# Fitting a nanobody to a disulfide oxidoreductase

The target is a disulfide oxidoreductase, or possibly one domain of it, from an unclassified Spirochaetota bacterium: MPNNKIHKDMTFGDLLRRFPEAGEILMNYGMHCIGCHIAVTETLAQGARAHGMDDKTIEQMIQDLNALAVN

The starting binder is a 121-residue nanobody: QVQLQESGGGLVQAGGSLRLSCTYSGQISLGAYIGWFRQAPGKERETVATILNINGKTQYADAVKGRFTISRDNAKDTVYLEMNSLKPEDTAVYYCASFFRVRSRPRPHNWGQGTQVTVSS

Here is the predicted structure of the unmutated complex.
Amino acid sequence: MPNNKIHKDMTFGDLLRRFPEAGEILMNYGMHCIGCHIAVTETLAQGARAHGMDDKTIEQMIQDLNALAVN
Amino acid sequence: QVQLQESGGGLVQAGGSLRLSCTYSGQISLGAYIGWFRQAPGKERETVATILNINGKTQYADAVKGRFTISRDNAKDTVYLEMNSLKPEDTAVYYCASFFRVRSRPRPHNWGQGTQVTVSS
Repeated sequence: MPNNKIHKDMTFGDLLRRFPEAGEILMNYGMHCIGCHIAVTETLAQGARAHGMDDKTIEQMIQDLNALAVN
Repeated sequence: QVQLQESGGGLVQAGGSLRLSCTYSGQISLGAYIGWFRQAPGKERETVATILNINGKTQYADAVKGRFTISRDNAKDTVYLEMNSLKPEDTAVYYCASFFRVRSRPRPHNWGQGTQVTVSS
């Protein structure tokens, strides 16, 4: 069975392939059009840190993404 | 599970003011919106005003711009809707909800119980 949990070490490519509706949450965290330019090989942690997020905020974003994915 | 409770509704004359409160228990997702919706009899529930939790940015329906103000008090886990210059067409049950947007549409996880606002002419 595939693992549906979203993790900070997952790439943006994998995230958007599995959960195409994740984009709205990414945008709410400040990854607007820059999110469209984030390389598919970057991890969620790498991209979030590049946008100035600390580890606590990254954890919150991952929780929000998982909450959306479960629903 | 987040629970939401609205209060502050009532009967008011046109031109009057009311302040609604929405108190929530539990943690609202940082990337989620919190907002007010309303439903008049025979009509679909519509968005009135929203705050994006992470940054506090607000949005308003055109029908209420300049008359209603959404605000929040994070210390009290409460969101307010200040309604001024009320009109009879504002009559509705008002609901508070937290939600993510899916394809630009609100997808509320759960609703508050609602509070009736009745504006007499």

The site is mostly helical, comprising target P20, E21, E24, I25, N28 and Y29 in one stretch and Q60, D64, A67, L68 and the loop residue N71 in another. The nanobody meets it with its three binding loops, CDR1, CDR2 and CDR3. Residues are numbered sequentially along each chain, without an antibody numbering scheme.

All structures and outcomes here are model predictions, untested by experiment. Each trial makes substitutions in the best binder so far, called the parent, and is compared with it.

## The three loops around target N28, D64 and the glutamates

Does L52N+S104Y raise, lower or preserve binding to the target? It is predicted to lower it sharply. In the parent, L52 of CDR2 packs against target N28, while S104 of CDR3 only grazes target E24. The variant has no reliable docked structure. Losing a nonpolar surface or adding a bulky ring could be responsible, and the trial cannot separate the two.

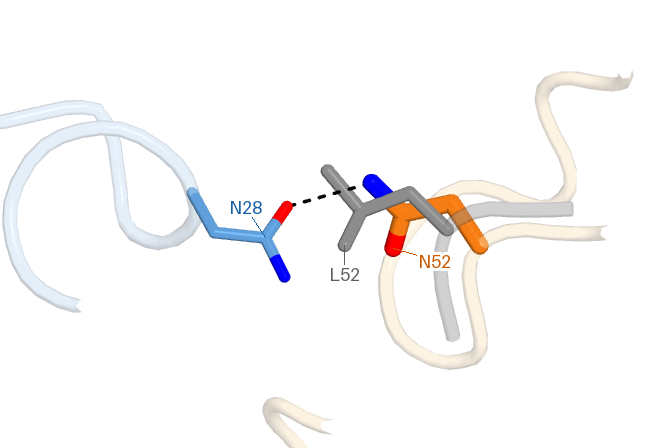
L52N beside target N28, with the old side chain gray, the new one orange and target residues blue. Only one of the repeated predictions is pictured each time, with dashes for its possible hydrogen bonds; the text follows the consensus of the predictions, so the two can differ.

Would S29G strengthen the binder's grip? Yes, the modelled grip is stronger. Binder S29 in CDR1 hydrogen-bonds to target D64, whereas glycine hardly reaches it. Elsewhere, binder R107 gains a salt bridge to target E21. Glycine allows backbone angles that other residues disfavor, so it may let the binder settle in a way that is worth more than the lost bond. S29G is carried forward.

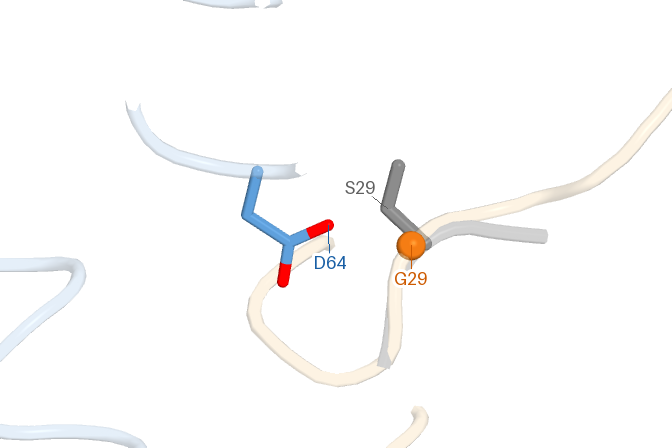
S29G beside target D64.

Does R101S leave binding intact? No, it is expected to impair it. R101 in CDR3 forms a salt bridge with target E24, which serine replaces with a hydrogen bond. Binder Y33 and V102 gain bonds to E24, but S104 loses its backbone bond there, V102 leaves target E21, and binder G31 loses its bond to target Y29. The new contacts apparently cannot make up for a long, positive side chain beside the glutamate.

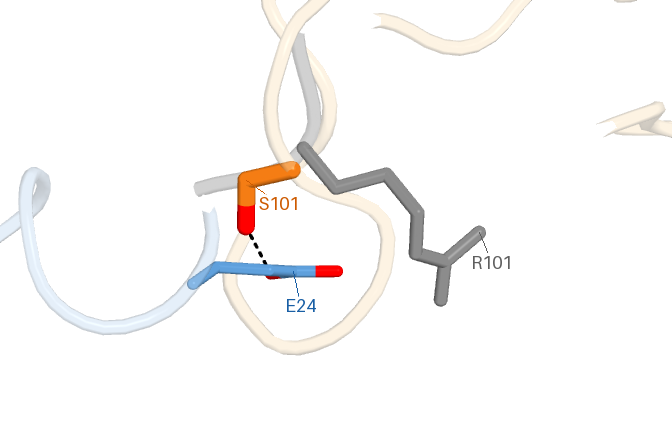
R101S beside target E24.

What does R103Y+P106L+P108V do to binding? It weakens predicted binding. Binder position 103 trades a salt bridge with target E21 for ring packing, while positions 106 and 108 make no lasting target contact before or after. Around target E24, binder S104 loses its hydrogen bonds, Y33 gains one and R101 gains packing. Binder R107 also reaches target N71. With all these CDR3 changes made together, none can be singled out.

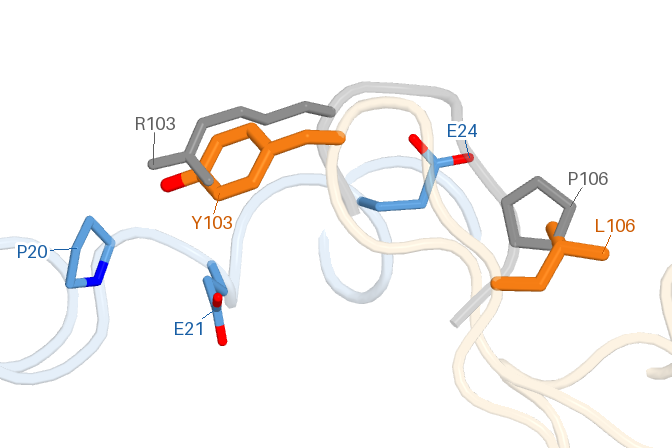
R103Y and P106L with target P20, E21 and E24.

## CDR1 and its neighbors against the helices

Does G31H+I54H+S104Y raise binding, lower it or leave it alone? Computed binding falls steeply, and the binder cannot be placed with confidence. The parent's G31 backbone hydrogen-bonds to target N28, Y29 and D64, so it probably lies too close to them to accommodate a ring. The variant also replaces I54 of CDR2, which packs on target Y29, and S104, now hydrogen-bonded to target E24. Any of these could contribute.

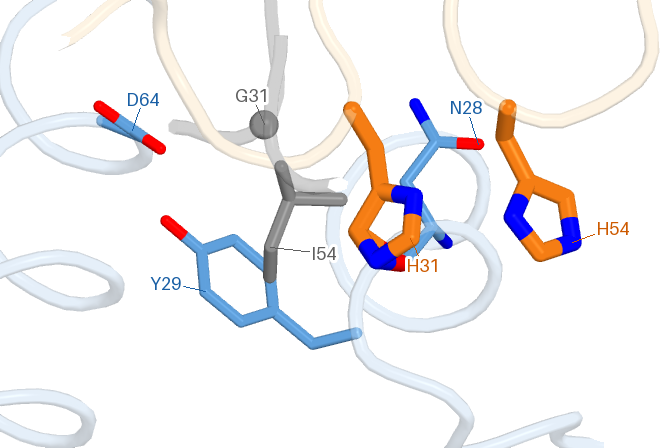
G31H and I54H with target N28, Y29 and D64.

Would G31T+F100Y+R107N tighten the grip? No, the predicted grip is far weaker, with no dependable docking. Threonine puts a branched side chain at closely fitted binder position 31. Tyrosine adds a hydroxyl to F100 of CDR3, which packs against target D64 and the nonpolar I25, A67 and L68. Asparagine removes the charge that pairs R107 with target E21. Each is a plausible liability, though their shares are unknown.

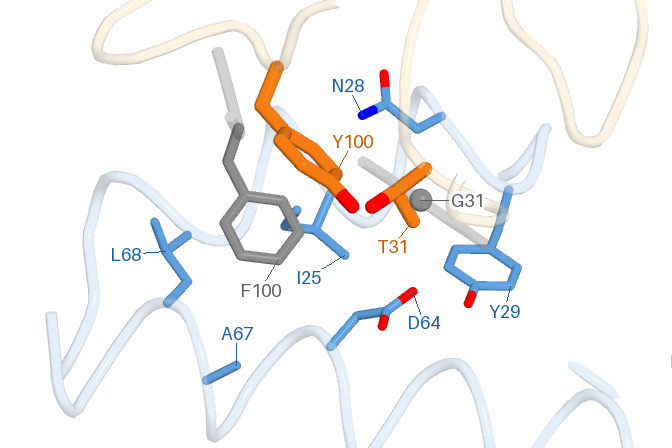
G31T and F100Y with target I25, N28, Y29, D64, A67 and L68.

Does binding survive A32L+P108V? Yes, and in the model it improves. A32 of CDR1 scarcely meets target D64, but leucine packs against it, while binder F100 gives up its own contact there. Position 108 stays without a steady target contact. At target E24, binder Y33 gains a hydrogen bond and R101 gains packing as S104 loses its bonds. Leucine may fill spare room, but its effect is not isolated. Both substitutions enter the parent.

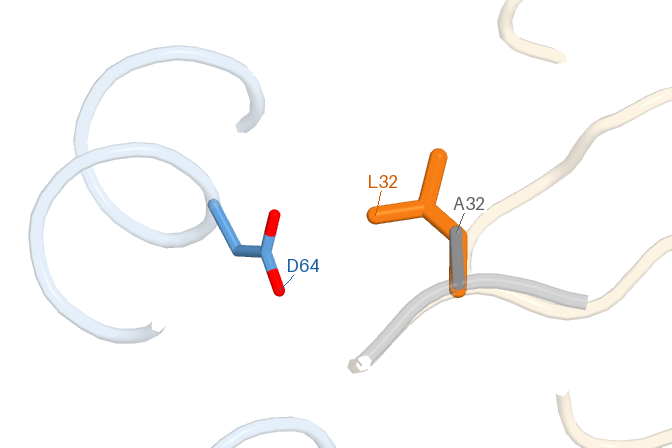
A32L beside target D64.

## The surface from target E21 to Y29

What effect does R101Y have on binding? It greatly impairs predicted binding. The parent's R101 lies against target E24, which tyrosine only brushes. Binder Y33 also loses its bond to E24, and F100 loses contact with target A67. Since both a small polar residue and a large aromatic one do worse here, arginine's combination of reach, flexibility and charge seems to matter.

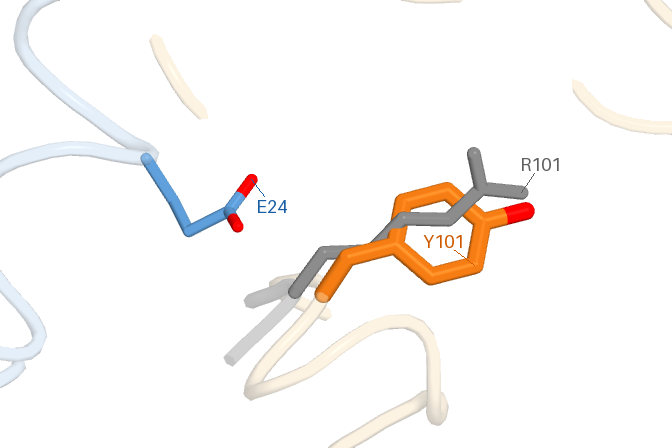
R101Y beside target E24.

Does Y33R+I54W push binding up or down, or preserve it? The prediction drops heavily and yields no trustworthy arrangement of the complex. Binder Y33 hydrogen-bonds to target E24 and N28 and packs on the latter, while I54 rests on target Y29. Arginine might seem a natural partner for E24, but it lacks tyrosine's flat ring, and tryptophan may be too large at position 54. Either could explain the loss.

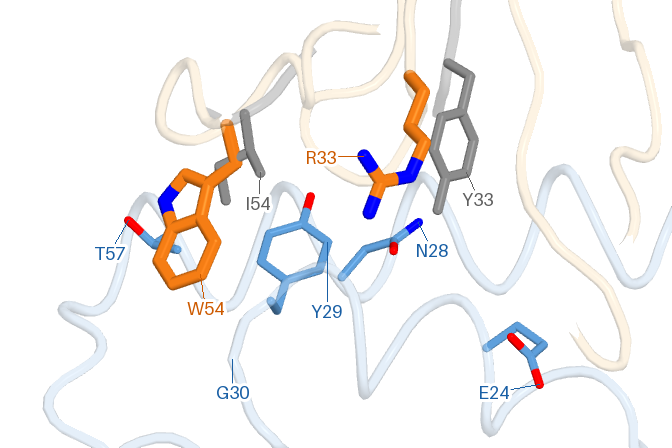
I54W and Y33R with target E24, N28, Y29, G30 and T57.

Would R101Y+R103Y+H109P give a firmer hold? No, the expected hold is weaker. Binder Y101 again makes little contact with target E24, and Y33 again loses its bond there. Y103 exchanges the salt bridge to target E21 for packing and adds a backbone bond to E24. Binder P109 just reaches target N71, where histidine had no steady contact. The loss is smaller than with R101Y alone, suggesting that one or both companions partly compensate.

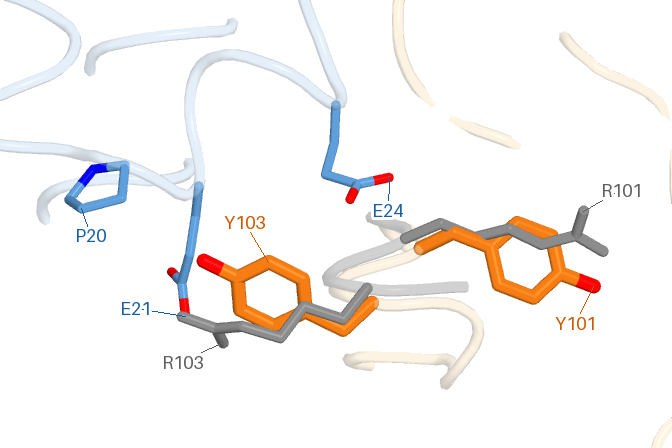
R103Y and R101Y with target P20, E21 and E24.

## The backbones of CDR1 and CDR3

Does G29K+L30I keep binding intact? No, modelled binding is badly impaired and the docking becomes uncertain. Binder L30 packs against target Y29 and Q60, and its backbone bonds to target D64. Isoleucine is the same size but branches nearer the backbone, which may spoil that fit. Lysine could in principle pair with D64, but it removes the flexibility of binder G29. The two effects cannot be told apart.

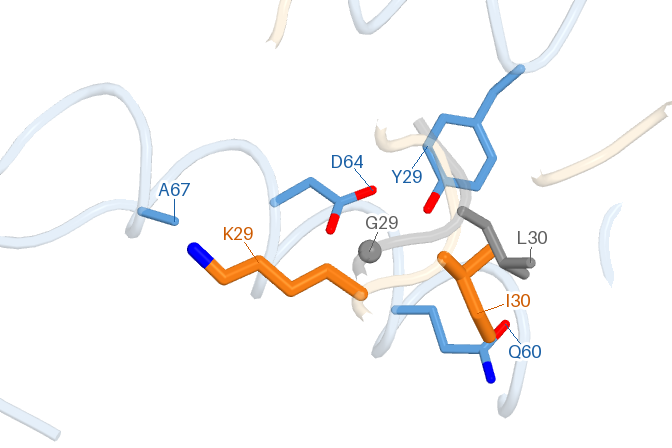
L30I and G29K, with the variant laid onto the parent's pose, near target Y29, Q60, D64 and A67.

What does P106L alone do to binding? It reduces computed binding. Neither proline nor leucine at this CDR3 position touches the target consistently, so contacts do not explain the result. Proline restricts the backbone and may help hold the loop in shape. This substitution may therefore also have contributed to the loss with R103Y+P106L+P108V.

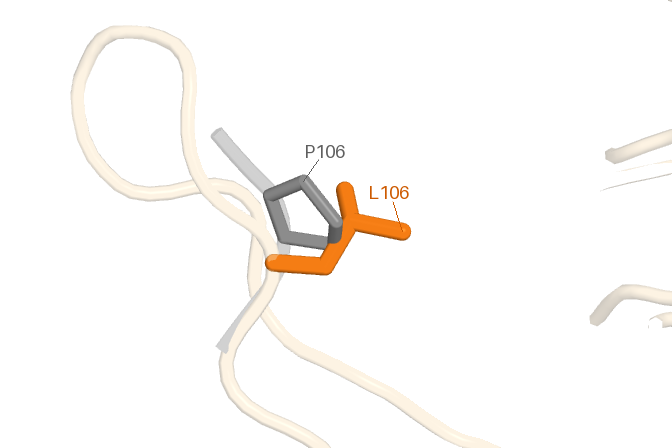
P106L, with no target residue close enough to be drawn.

Does L30S+G31N increase, decrease or maintain binding? It is predicted to decrease it severely, leaving no credible bound structure. Serine is too short to reproduce binder L30's packing on target Y29 and Q60. Asparagine adds bulk where binder G31 bonds to the target through its backbone. Both new side chains can form hydrogen bonds, but that ability seems a poor exchange for a close fit.

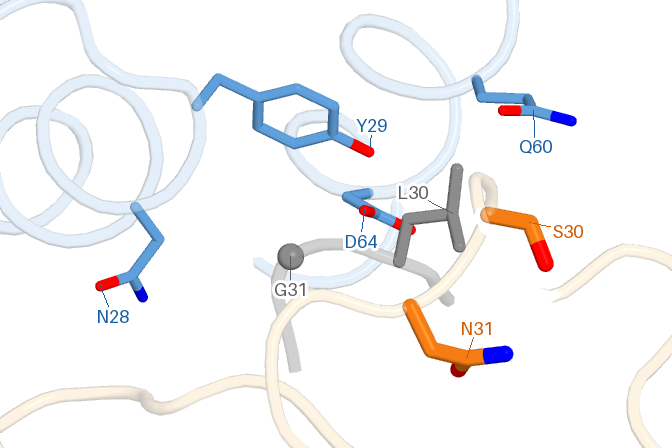
L30S and G31N with target N28, Y29, Q60 and D64.

Would G31R on its own strengthen the grip? No, it is expected to weaken it drastically, and no convincing docking emerges. This trial isolates binder position 31: even with the acidic target D64 nearby, arginine cannot stand in for glycine. The likely reason is that the backbone bonds to target N28, Y29 and D64 leave no room for a side chain. That reading also fits the histidine, threonine and asparagine variants.

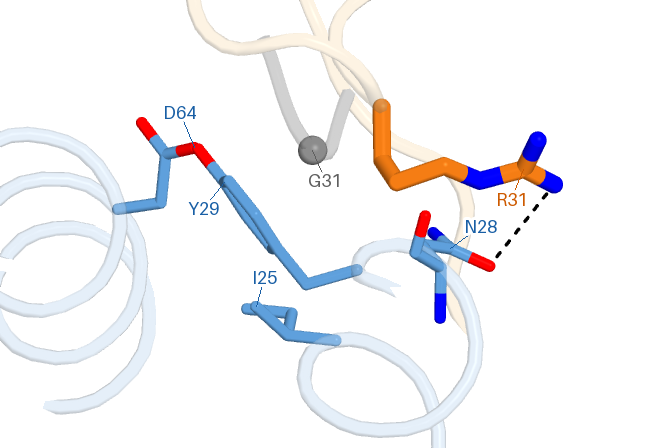
G31R with target I25, N28, Y29 and D64.

## The two ends of the site, at target E21 and Q60

Is binding preserved with T58I+R103Y+S104Q? Yes, and it is predicted to improve. Binder Y103 packs against target E21 in place of arginine's salt bridge, while R107 still supplies a charge partner. Q104 lightly touches target E24, where serine no longer had a steady contact. Position 58 in CDR2 has no regular target contact either way. The source of the gain is unclear, but R103Y can evidently belong to a better design despite its earlier appearances in weaker ones. All three substitutions are kept.

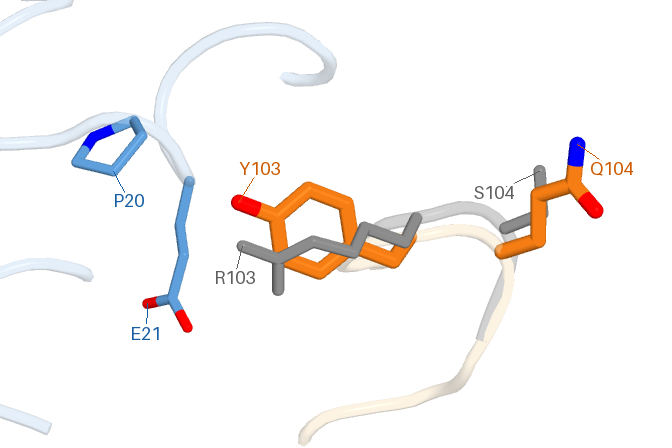
R103Y and S104Q with target P20 and E21.

How does G29N+L30G+Y103A affect binding? It strongly impairs predicted binding, and the binder's position becomes unreliable. L30G removes the side chain that packs on target Y29 and Q60, Y103A removes the ring against target E21, and G29N restricts the backbone near target D64. Losing packing at both ends of the site is a plausible cause, though no one substitution can be blamed.

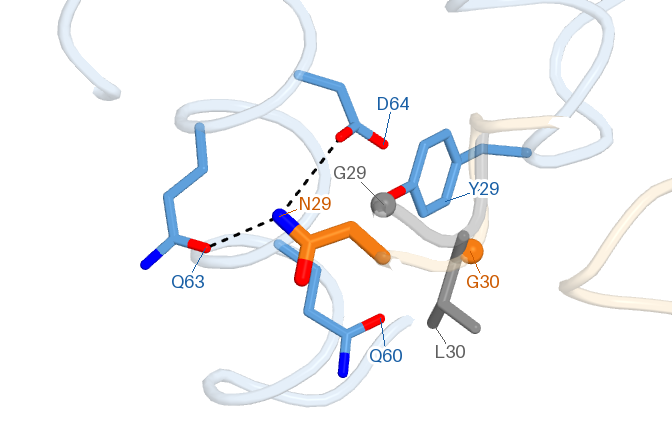
L30G and G29N with target Y29, Q60, Q63 and D64.

## What the target wants

The best design carries S29G+A32L+T58I+R103Y+S104Q+P108V. It has a confidently modelled interface and is predicted to bind far better than the starting nanobody.

Its sequence is: QVQLQESGGGLVQAGGSLRLSCTYSGQIGLGLYIGWFRQAPGKERETVATILNINGKIQYADAVKGRFTISRDNAKDTVYLEMNSLKPEDTAVYYCASFFRVYQRPRVHNWGQGTQVTVSS

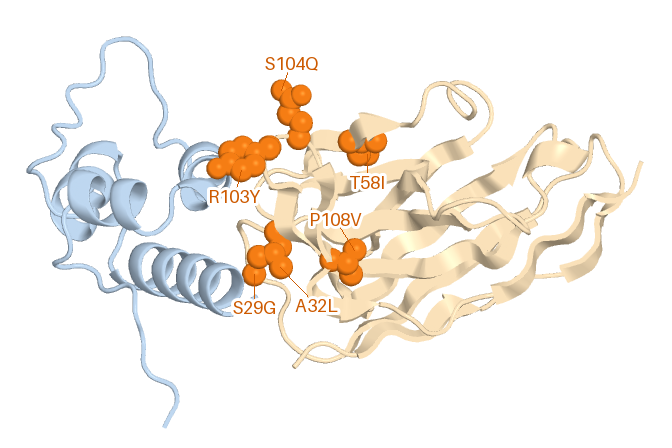
The final complex, with the target pale blue, the binder pale orange and side chains that differ from the start as orange spheres.

The predictions favor a CDR1 that lies close against the helices. Binder position 31 needs glycine, with its backbone bonded to target N28, Y29 and D64, and glycine beats serine at binder position 29. Around them, the best design uses L30 against target Y29 and Q60, L32 against target D64, and Y33 to bond with target E24 and N28. In CDR2, nonpolar L52 and I54 cover target N28 and Y29, though neither was varied alone.

In CDR3, the models favor arginine at 101 beside target E24 and proline at 106, perhaps for loop shape. Binder F100 covers the nonpolar patch of target I25, A67 and L68. Target E21 receives both packing, from binder V102 and Y103, and a salt bridge, from R107.

On the binder, the predictions argue against any side chain at position 31, serine or tyrosine at 101, and leucine at 106. Replacing L30, Y33, L52, I54 or F100, or putting tyrosine at 104, also looks risky, although that evidence comes only from combined substitutions.